The target was a SAM-dependent methyltransferase from Pseudomonadota.

Target sequence: MRQANTPHSHKLVQSEGELIGLRDRSHFVDCDVRQRMPFPDGTFDALWCVDSVIHIPDRLALLREWCRLLKPGGRFLYTDPTLVTGIVSKEEIMLRGTPGYFLYTPIGLNERLIAQAGLRLDMQADVTHSITELSERWQAAREKRSEALTAVEGDDAFERMQRFLTATHRVSVEGRLSRWVFVGVRP

Starting minibinder sequence: MKYSLEEQFQKVQKIIKNFPQVIAVASEDGKVIVYADEKIITKENIKELKELFKKEGLDVEIEIR

In silico complex, binder last:
Amino acid sequence: MRQANTPHSHKLVQSEGELIGLRDRSHFVDCDVRQRMPFPDGTFDALWCVDSVIHIPDRLALLREWCRLLKPGGRFLYTDPTLVTGIVSKEEIMLRGTPGYFLYTPIGLNERLIAQAGLRLDMQADVTHSITELSERWQAAREKRSEALTAVEGDDAFERMQRFLTATHRVSVEGRLSRWVFVGVRP
Amino acid sequence: MKYSLEEQFQKVQKIIKNFPQVIAVASEDGKVIVYADEKIITKENIKELKELFKKEGLDVEIEIR
Repeated sequence: MRQANTPHSHKLVQSEGELIGLRDRSHFVDCDVRQRMPFPDGTFDALWCVDSVIHIPDRLALLREWCRLLKPGGRFLYTDPTLVTGIVSKEEIMLRGTPGYFLYTPIGLNERLIAQAGLRLDMQADVTHSITELSERWQAAREKRSEALTAVEGDDAFERMQRFLTATHRVSVEGRLSRWVFVGVRP
Repeated sequence: MKYSLEEQFQKVQKIIKNFPQVIAVASEDGKVIVYADEKIITKENIKELKELFKKEGLDVEIEIR
């Protein structure tokens, strides 16, 4: 049995760990990005990592591991939801996500690390609107059900989540934290 | 203070993009705070960052997390 990647369909588990999708033609695998993966060099045709690189302190080492795992000509996609594209306060980043669990990426770092890892960047795009729309809709939906959710979650947990969603929306709509996608290849 | 907060933020970002050991940047009370990863930051990295900030006329706090 081959330990192969999955064709698609990975779930993001935001509070428990980081997920990475790996693909060769017939199989796919969900893996915790924080662990060295037990696969030979050049195993996979494709790799994707959605909003999970923010939990990996040594991003260069991570990208070098991806370069190892991909076949020559293999493709990668990842998203970084916390690029610092404007002024954010200490209070705001603590509400959005505590430094140390979340990495807040300076402009230009992803591009430099991708190149340093031996990967070629082919496309990058600002996809911040996804966070802007989701955070707003999520906060509004939760507010409509505040009594029911408070009864289940407790006052403090409900209020913390509402503050998180509000702060996330505010910093994203104002262009101060941004979400970007990076797509490229192992040459 | 020689620079506005926005100018300080931009200058700090330009410096820290060369330091993957830096895990966050934020402001507090008009000052810029840089957060660094204790697992990969070295004393040499901290010294270099402080020198670069000083060279640009920046008063930046470095916190290790």

All structures and binding outcomes described here were computed rather than measured.

## Candidate 1: V25K

V25K gave a large predicted loss of binding relative to the starting design, the first parent. V25, in the binder's first strand, had rested against target V84, whereas the lysine variant could not be placed reliably. A long, charged side chain was probably ill suited to this nonpolar contact.

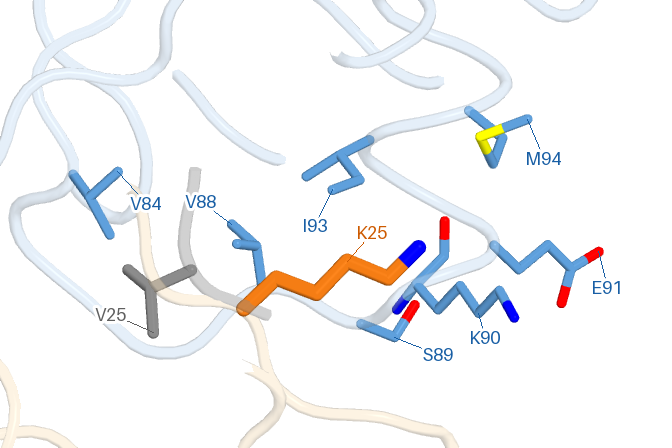
V25K overlaid on the parent's pose near target V84, V88 and I93, with the old side chain gray, the new one orange and target residues blue. Only one of the repeated predictions is pictured each time, with dashes for its possible hydrogen bonds; some don't hold up in repeat predictions, and the text doesn't count them.

## Candidate 2: N18Q/I40L

N18Q/I40L was predicted to impair binding. In the parent, N18 in the first helix only grazed target R112, and loop residue I40 lay at the fringe of target P57 and D58. The candidate had no dependable pose, which such marginal contacts did not explain.

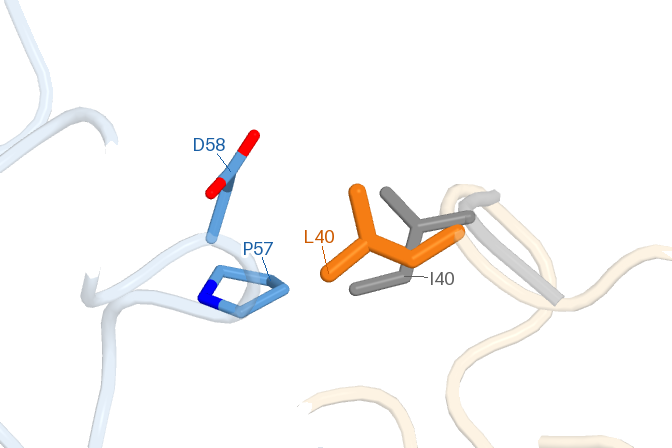
I40L overlaid on the parent's pose beside target P57 and D58.

## Candidate 3: F9R

For F9R, the predicted loss was large. The ring of F9 had extended from the first helix onto target V84, G86 and I87, and no well-defined complex emerged with arginine. Its charged group was presumably a poor match for this hydrophobic loop surface.

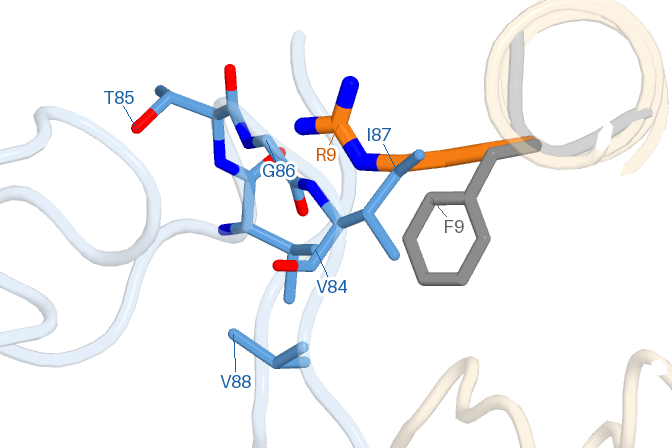
F9R overlaid on the parent's pose near target V84, G86 and I87.

## Candidate 4: A24W

A24W was predicted to impair binding severely. The methyl group of A24, in the first strand, had fitted against target P99 and Y104, beside a backbone hydrogen bond between binder I23 and target Y104. The candidate's placement was uncertain, plausibly because the bulky indole held the two backbones apart.

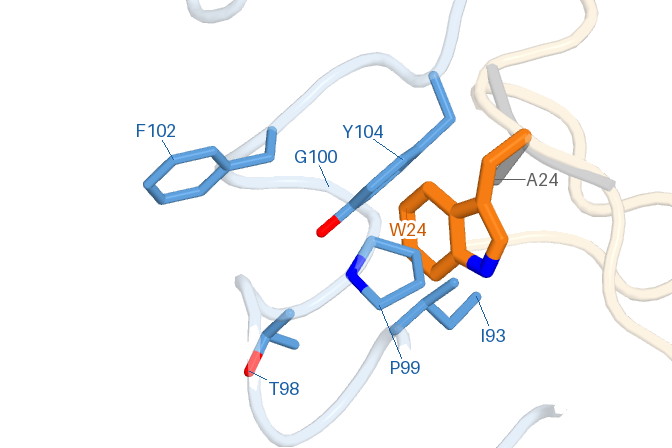
A24W overlaid on the parent's pose near target P99, F102 and Y104.

## Candidate 5: F9L/N18L

F9L/N18L led to a large predicted loss, with no reliable pose. Leucine kept position 9 hydrophobic but may have covered target V84, G86 and I87 less well than the flat ring. N18L also removed a polar group near target R112, so the loss could not be assigned to either helix substitution.

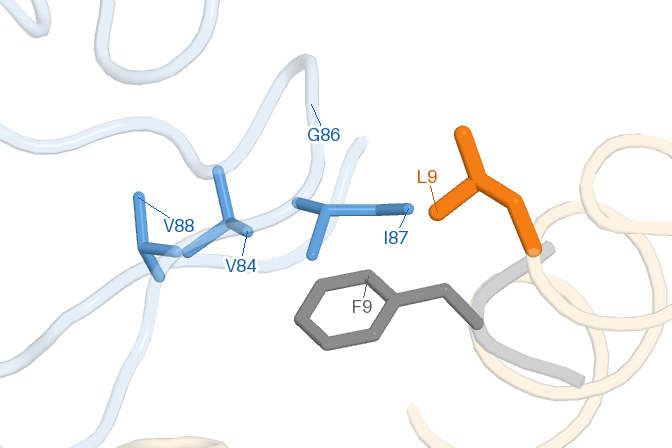
F9L overlaid on the parent's pose near target V84, G86 and I87.

## Candidate 6: I40N

I40N was predicted to impair binding. It made a loop position near target P57 and D58 polar and left the binding mode unresolved. I40 had scarcely reached those residues, so this result, like that of candidate 2, might have reflected a role in shaping the binder's own loop.

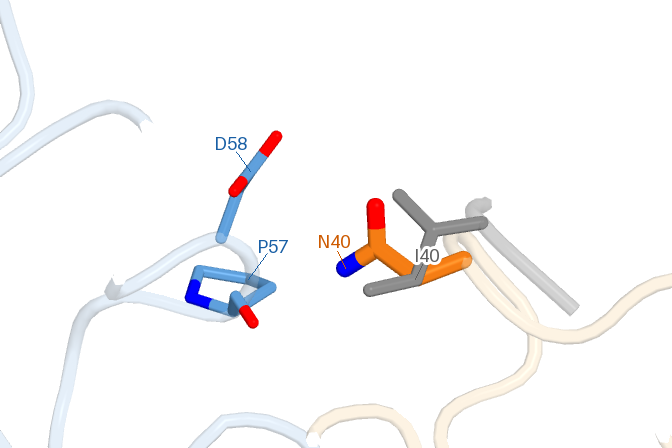
I40N beside target P57 and D58.

## Candidate 7: Y35F

Y35F produced a large predicted gain. Y35, in the second strand, had contacted target P99, and without its hydroxyl the ring also lay against target K90. Binder I23 gained contact with target P99, as did binder A26 with target K90. Meanwhile, binder E6 drew away from target I87, and binder E28 lost its salt bridge to K90. A wholly nonpolar ring probably better suited the proline and the aliphatic stem of the lysine. This candidate became the parent.

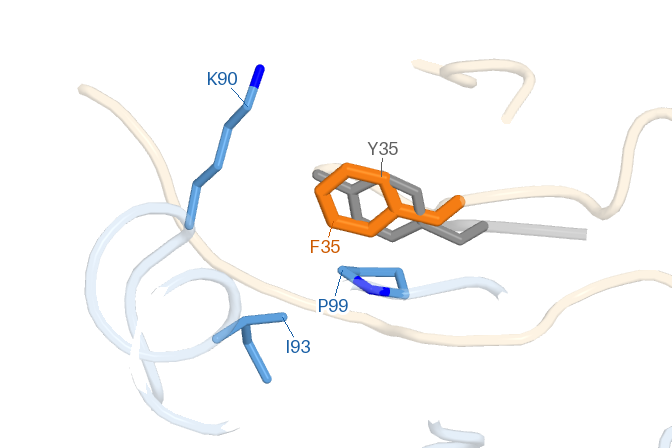
Y35F among target K90, I93 and P99.

## Candidate 8: I23T/E28D

I23T/E28D was predicted to impair binding strongly. In the parent's first strand, I23 had nestled against target P99 and L103, and E28 against target K90. The candidate adopted a different pose, in which T23 skimmed target R25, C49 and S52, while D28 met target F44 close to the like charge of target D45. Either reduced hydrophobicity or the shorter acidic side chain could have disfavored the original site.

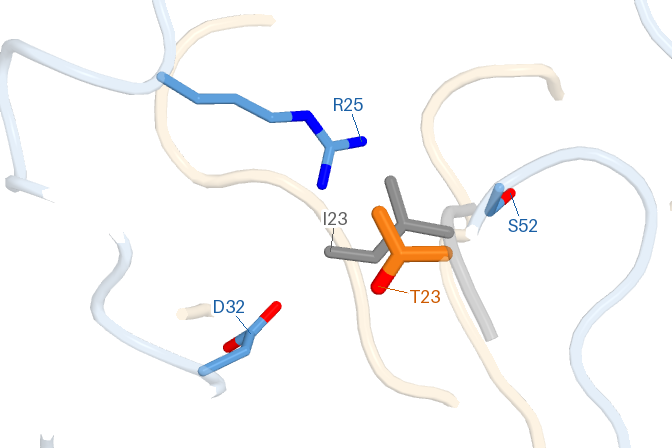
I23T near target R25, D32 and S52, with the parent overlaid on the new pose.

## Candidate 9: E6F/Q13M

With E6F/Q13M came a large predicted loss. In the first helix, E6 had only brushed target I87, but Q13 had contacted target V84 and P106 and hydrogen-bonded to the V84 backbone. No convincing pose remained. Loss of the glutamine amide may have contributed, although its effect was not separated from that of the added ring.

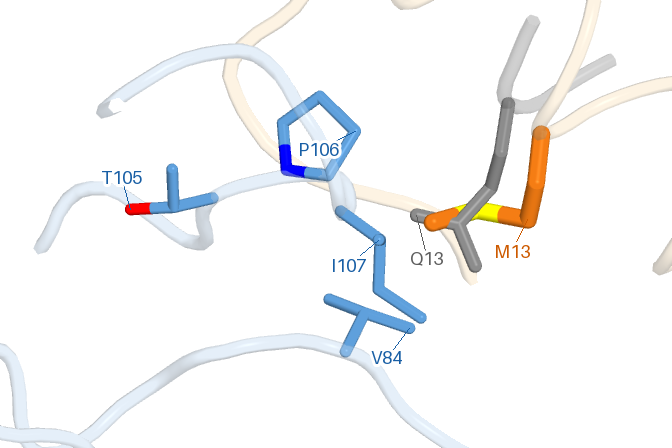
Q13M near target V84 and P106.

## Candidate 10: E28H

E28H was predicted to impair binding greatly. E28 had lain along target K90, and the histidine variant lacked a settled pose. Although the parent showed no salt bridge there, a negative charge near the lysine was probably more favorable than a mostly neutral ring.

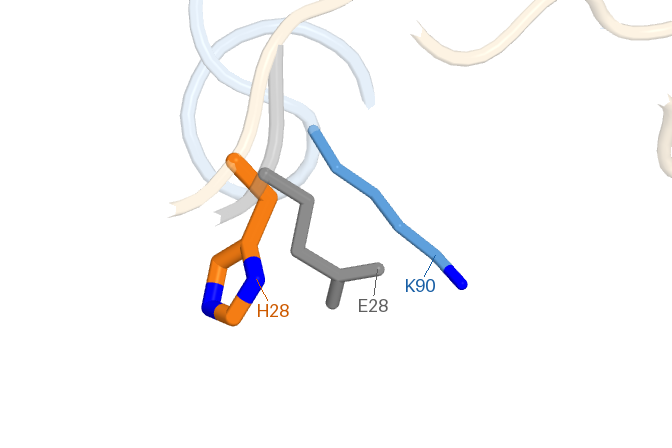
E28H overlaid on the parent's pose beside target K90.

## Candidate 11: I33E

I33E caused a large predicted loss. I33, in the second strand, had made only glancing contact with target K90, and glutamate yielded no reliable complex despite its complementary charge. The contacts offered little explanation, though a charge here may have disturbed the binder's own packing.

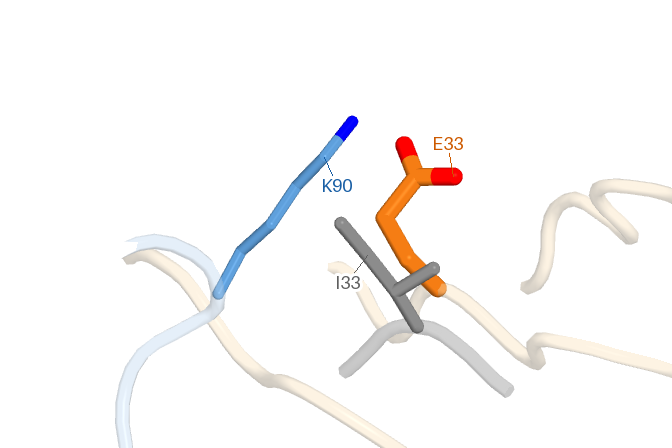
I33E overlaid on the parent's pose beside target K90.

## Candidate 12: E28F

E28F was predicted to impair binding sharply. Phenylalanine could in principle have rested on the stem of target K90, yet the binder's position became uncertain. As with histidine, a ring appeared unable to replace the flexible, acidic glutamate.

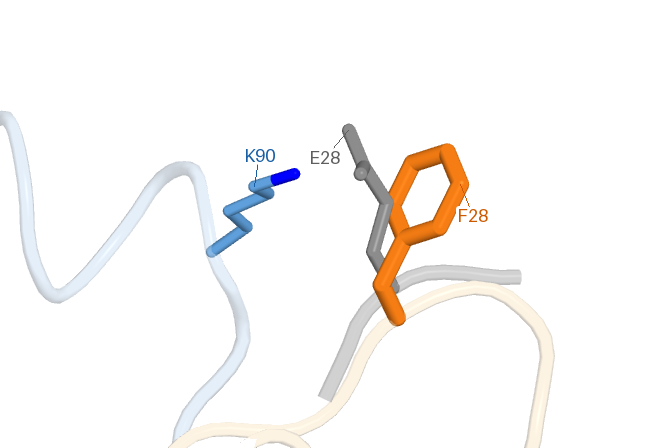
E28F beside target K90.

## Candidate 13: K17E/E28W

K17E/E28W resulted in a large predicted loss and no dependable pose. K17, in the first helix, had touched target P106 and hydrogen-bonded through its backbone to target R112. The charge reversal may have mattered, but the earlier rings at position 28 suggested that tryptophan beside target K90 could have sufficed.

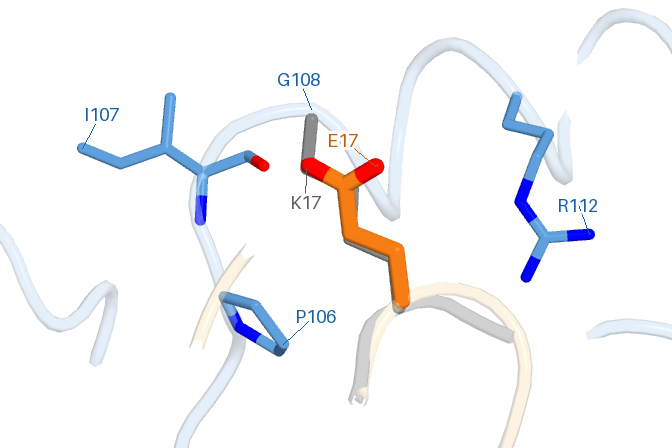
K17E overlaid on the parent's pose near target P106, I107 and R112.

## Candidate 14: S27T/I33V

S27T/I33V was predicted to improve binding greatly. T27, in the first strand, kept the serine's hydrogen bonds to the backbone of target V88 and K90 and added contact with target I87. The smaller V33 made no persistent target contact. Binder A26 and F35 both reached target I93, and E28 regained its salt bridge to target K90. In exchange, binder F9 left target G86, V25 left target V84, and Q13 lost its hydrogen bond to that valine.

Threonine's extra methyl group and its preference for strands offered a plausible explanation, although neither substitution was tested alone. Both were carried into the new parent.

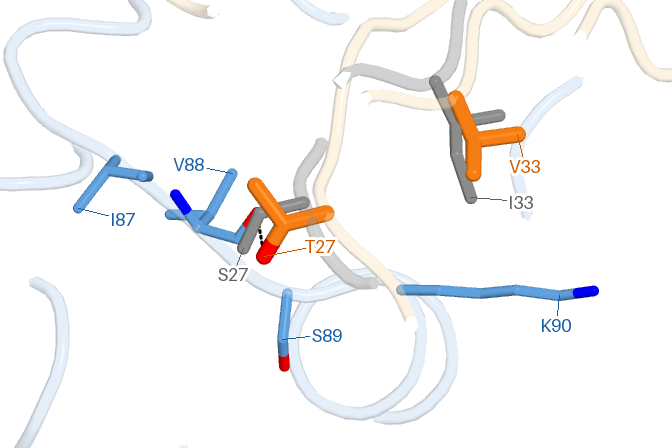
S27T/I33V near target I87, V88, S89 and K90.

## Candidate 15: V22I/T27S

For V22I/T27S, a large loss was predicted. Neither valine nor isoleucine at loop position 22 engaged the target consistently. S27 retained the backbone hydrogen bonds but no longer reached target I87. Binder A26 and F35 parted from target I93, and K17 lost a hydrogen bond to the backbone of target I107. The earlier contacts of binder F9, Q13 and V25 returned without compensating. This supported a role for the threonine methyl group, though an effect of V22I was not excluded.

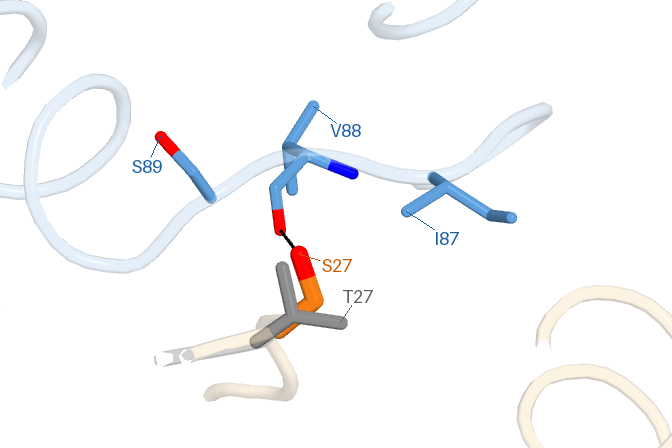
T27S near target I87, V88 and S89.

## Candidate 16: T27I/F35Q

T27I/F35Q was predicted to impair binding. I27 preserved the contact with target I87 and the backbone pairing but, having no hydroxyl, lost the side-chain hydrogen bond to target V88. Whereas F35 had sat against target K90, I93 and P99, the polar Q35 merely skirted target K90, I93 and M94. Binder I23 and A24 lost contact with target P99, and I23 with target L103, while binder P20, I23 and D37 engaged target Y101. Either the missing hydroxyl or the missing ring could have been responsible.

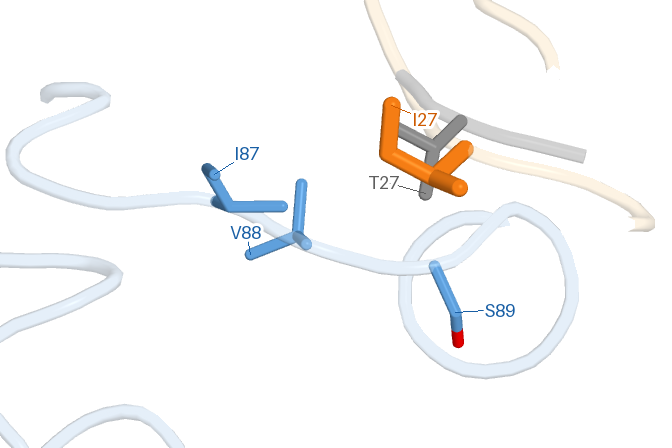
T27I near target I87, V88 and S89.

## Final design and target preferences

The best design was candidate 14, which carried S27T/I33V/Y35F and showed a large predicted gain over the start, with a confidently modelled interface.

Final sequence: MKYSLEEQFQKVQKIIKNFPQVIAVATEDGKVVVFADEKIITKENIKELKELFKKEGLDVEIEIR

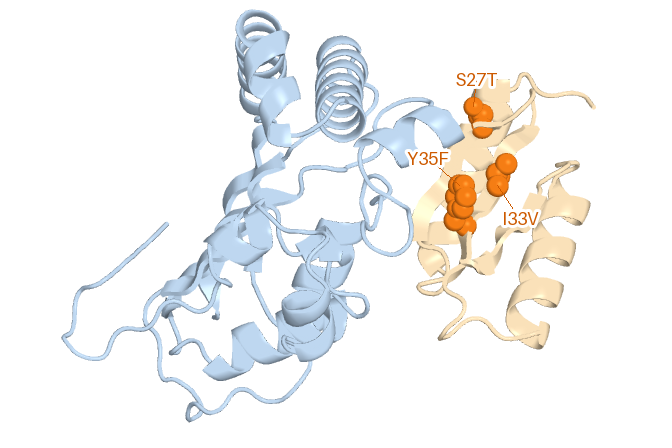
The final complex, with the target pale blue, the binder pale orange and the S27T/I33V/Y35F side chains as orange spheres.

The predictions favored a binder strand that paired with the target backbone through position 23 at target Y104 and position 27 at target V88 and K90. Along it, they favored hydrophobic I23, small A24 against target P99 and Y104, threonine at 27 for both a hydrogen bond and contact with target I87, and glutamate at 28 beside target K90. Two phenylalanines flanked this strand: F9 on target V84 and I87, and F35 on target K90, I93 and P99.

The predictions disfavored the charges tried at binder positions 9, 25 and 33, bulk at 24, rings at 28 and polar groups at 35. They also favored retaining I40, despite its minimal contact. The preferences at 23 and 27 were less certain because they rested on paired substitutions.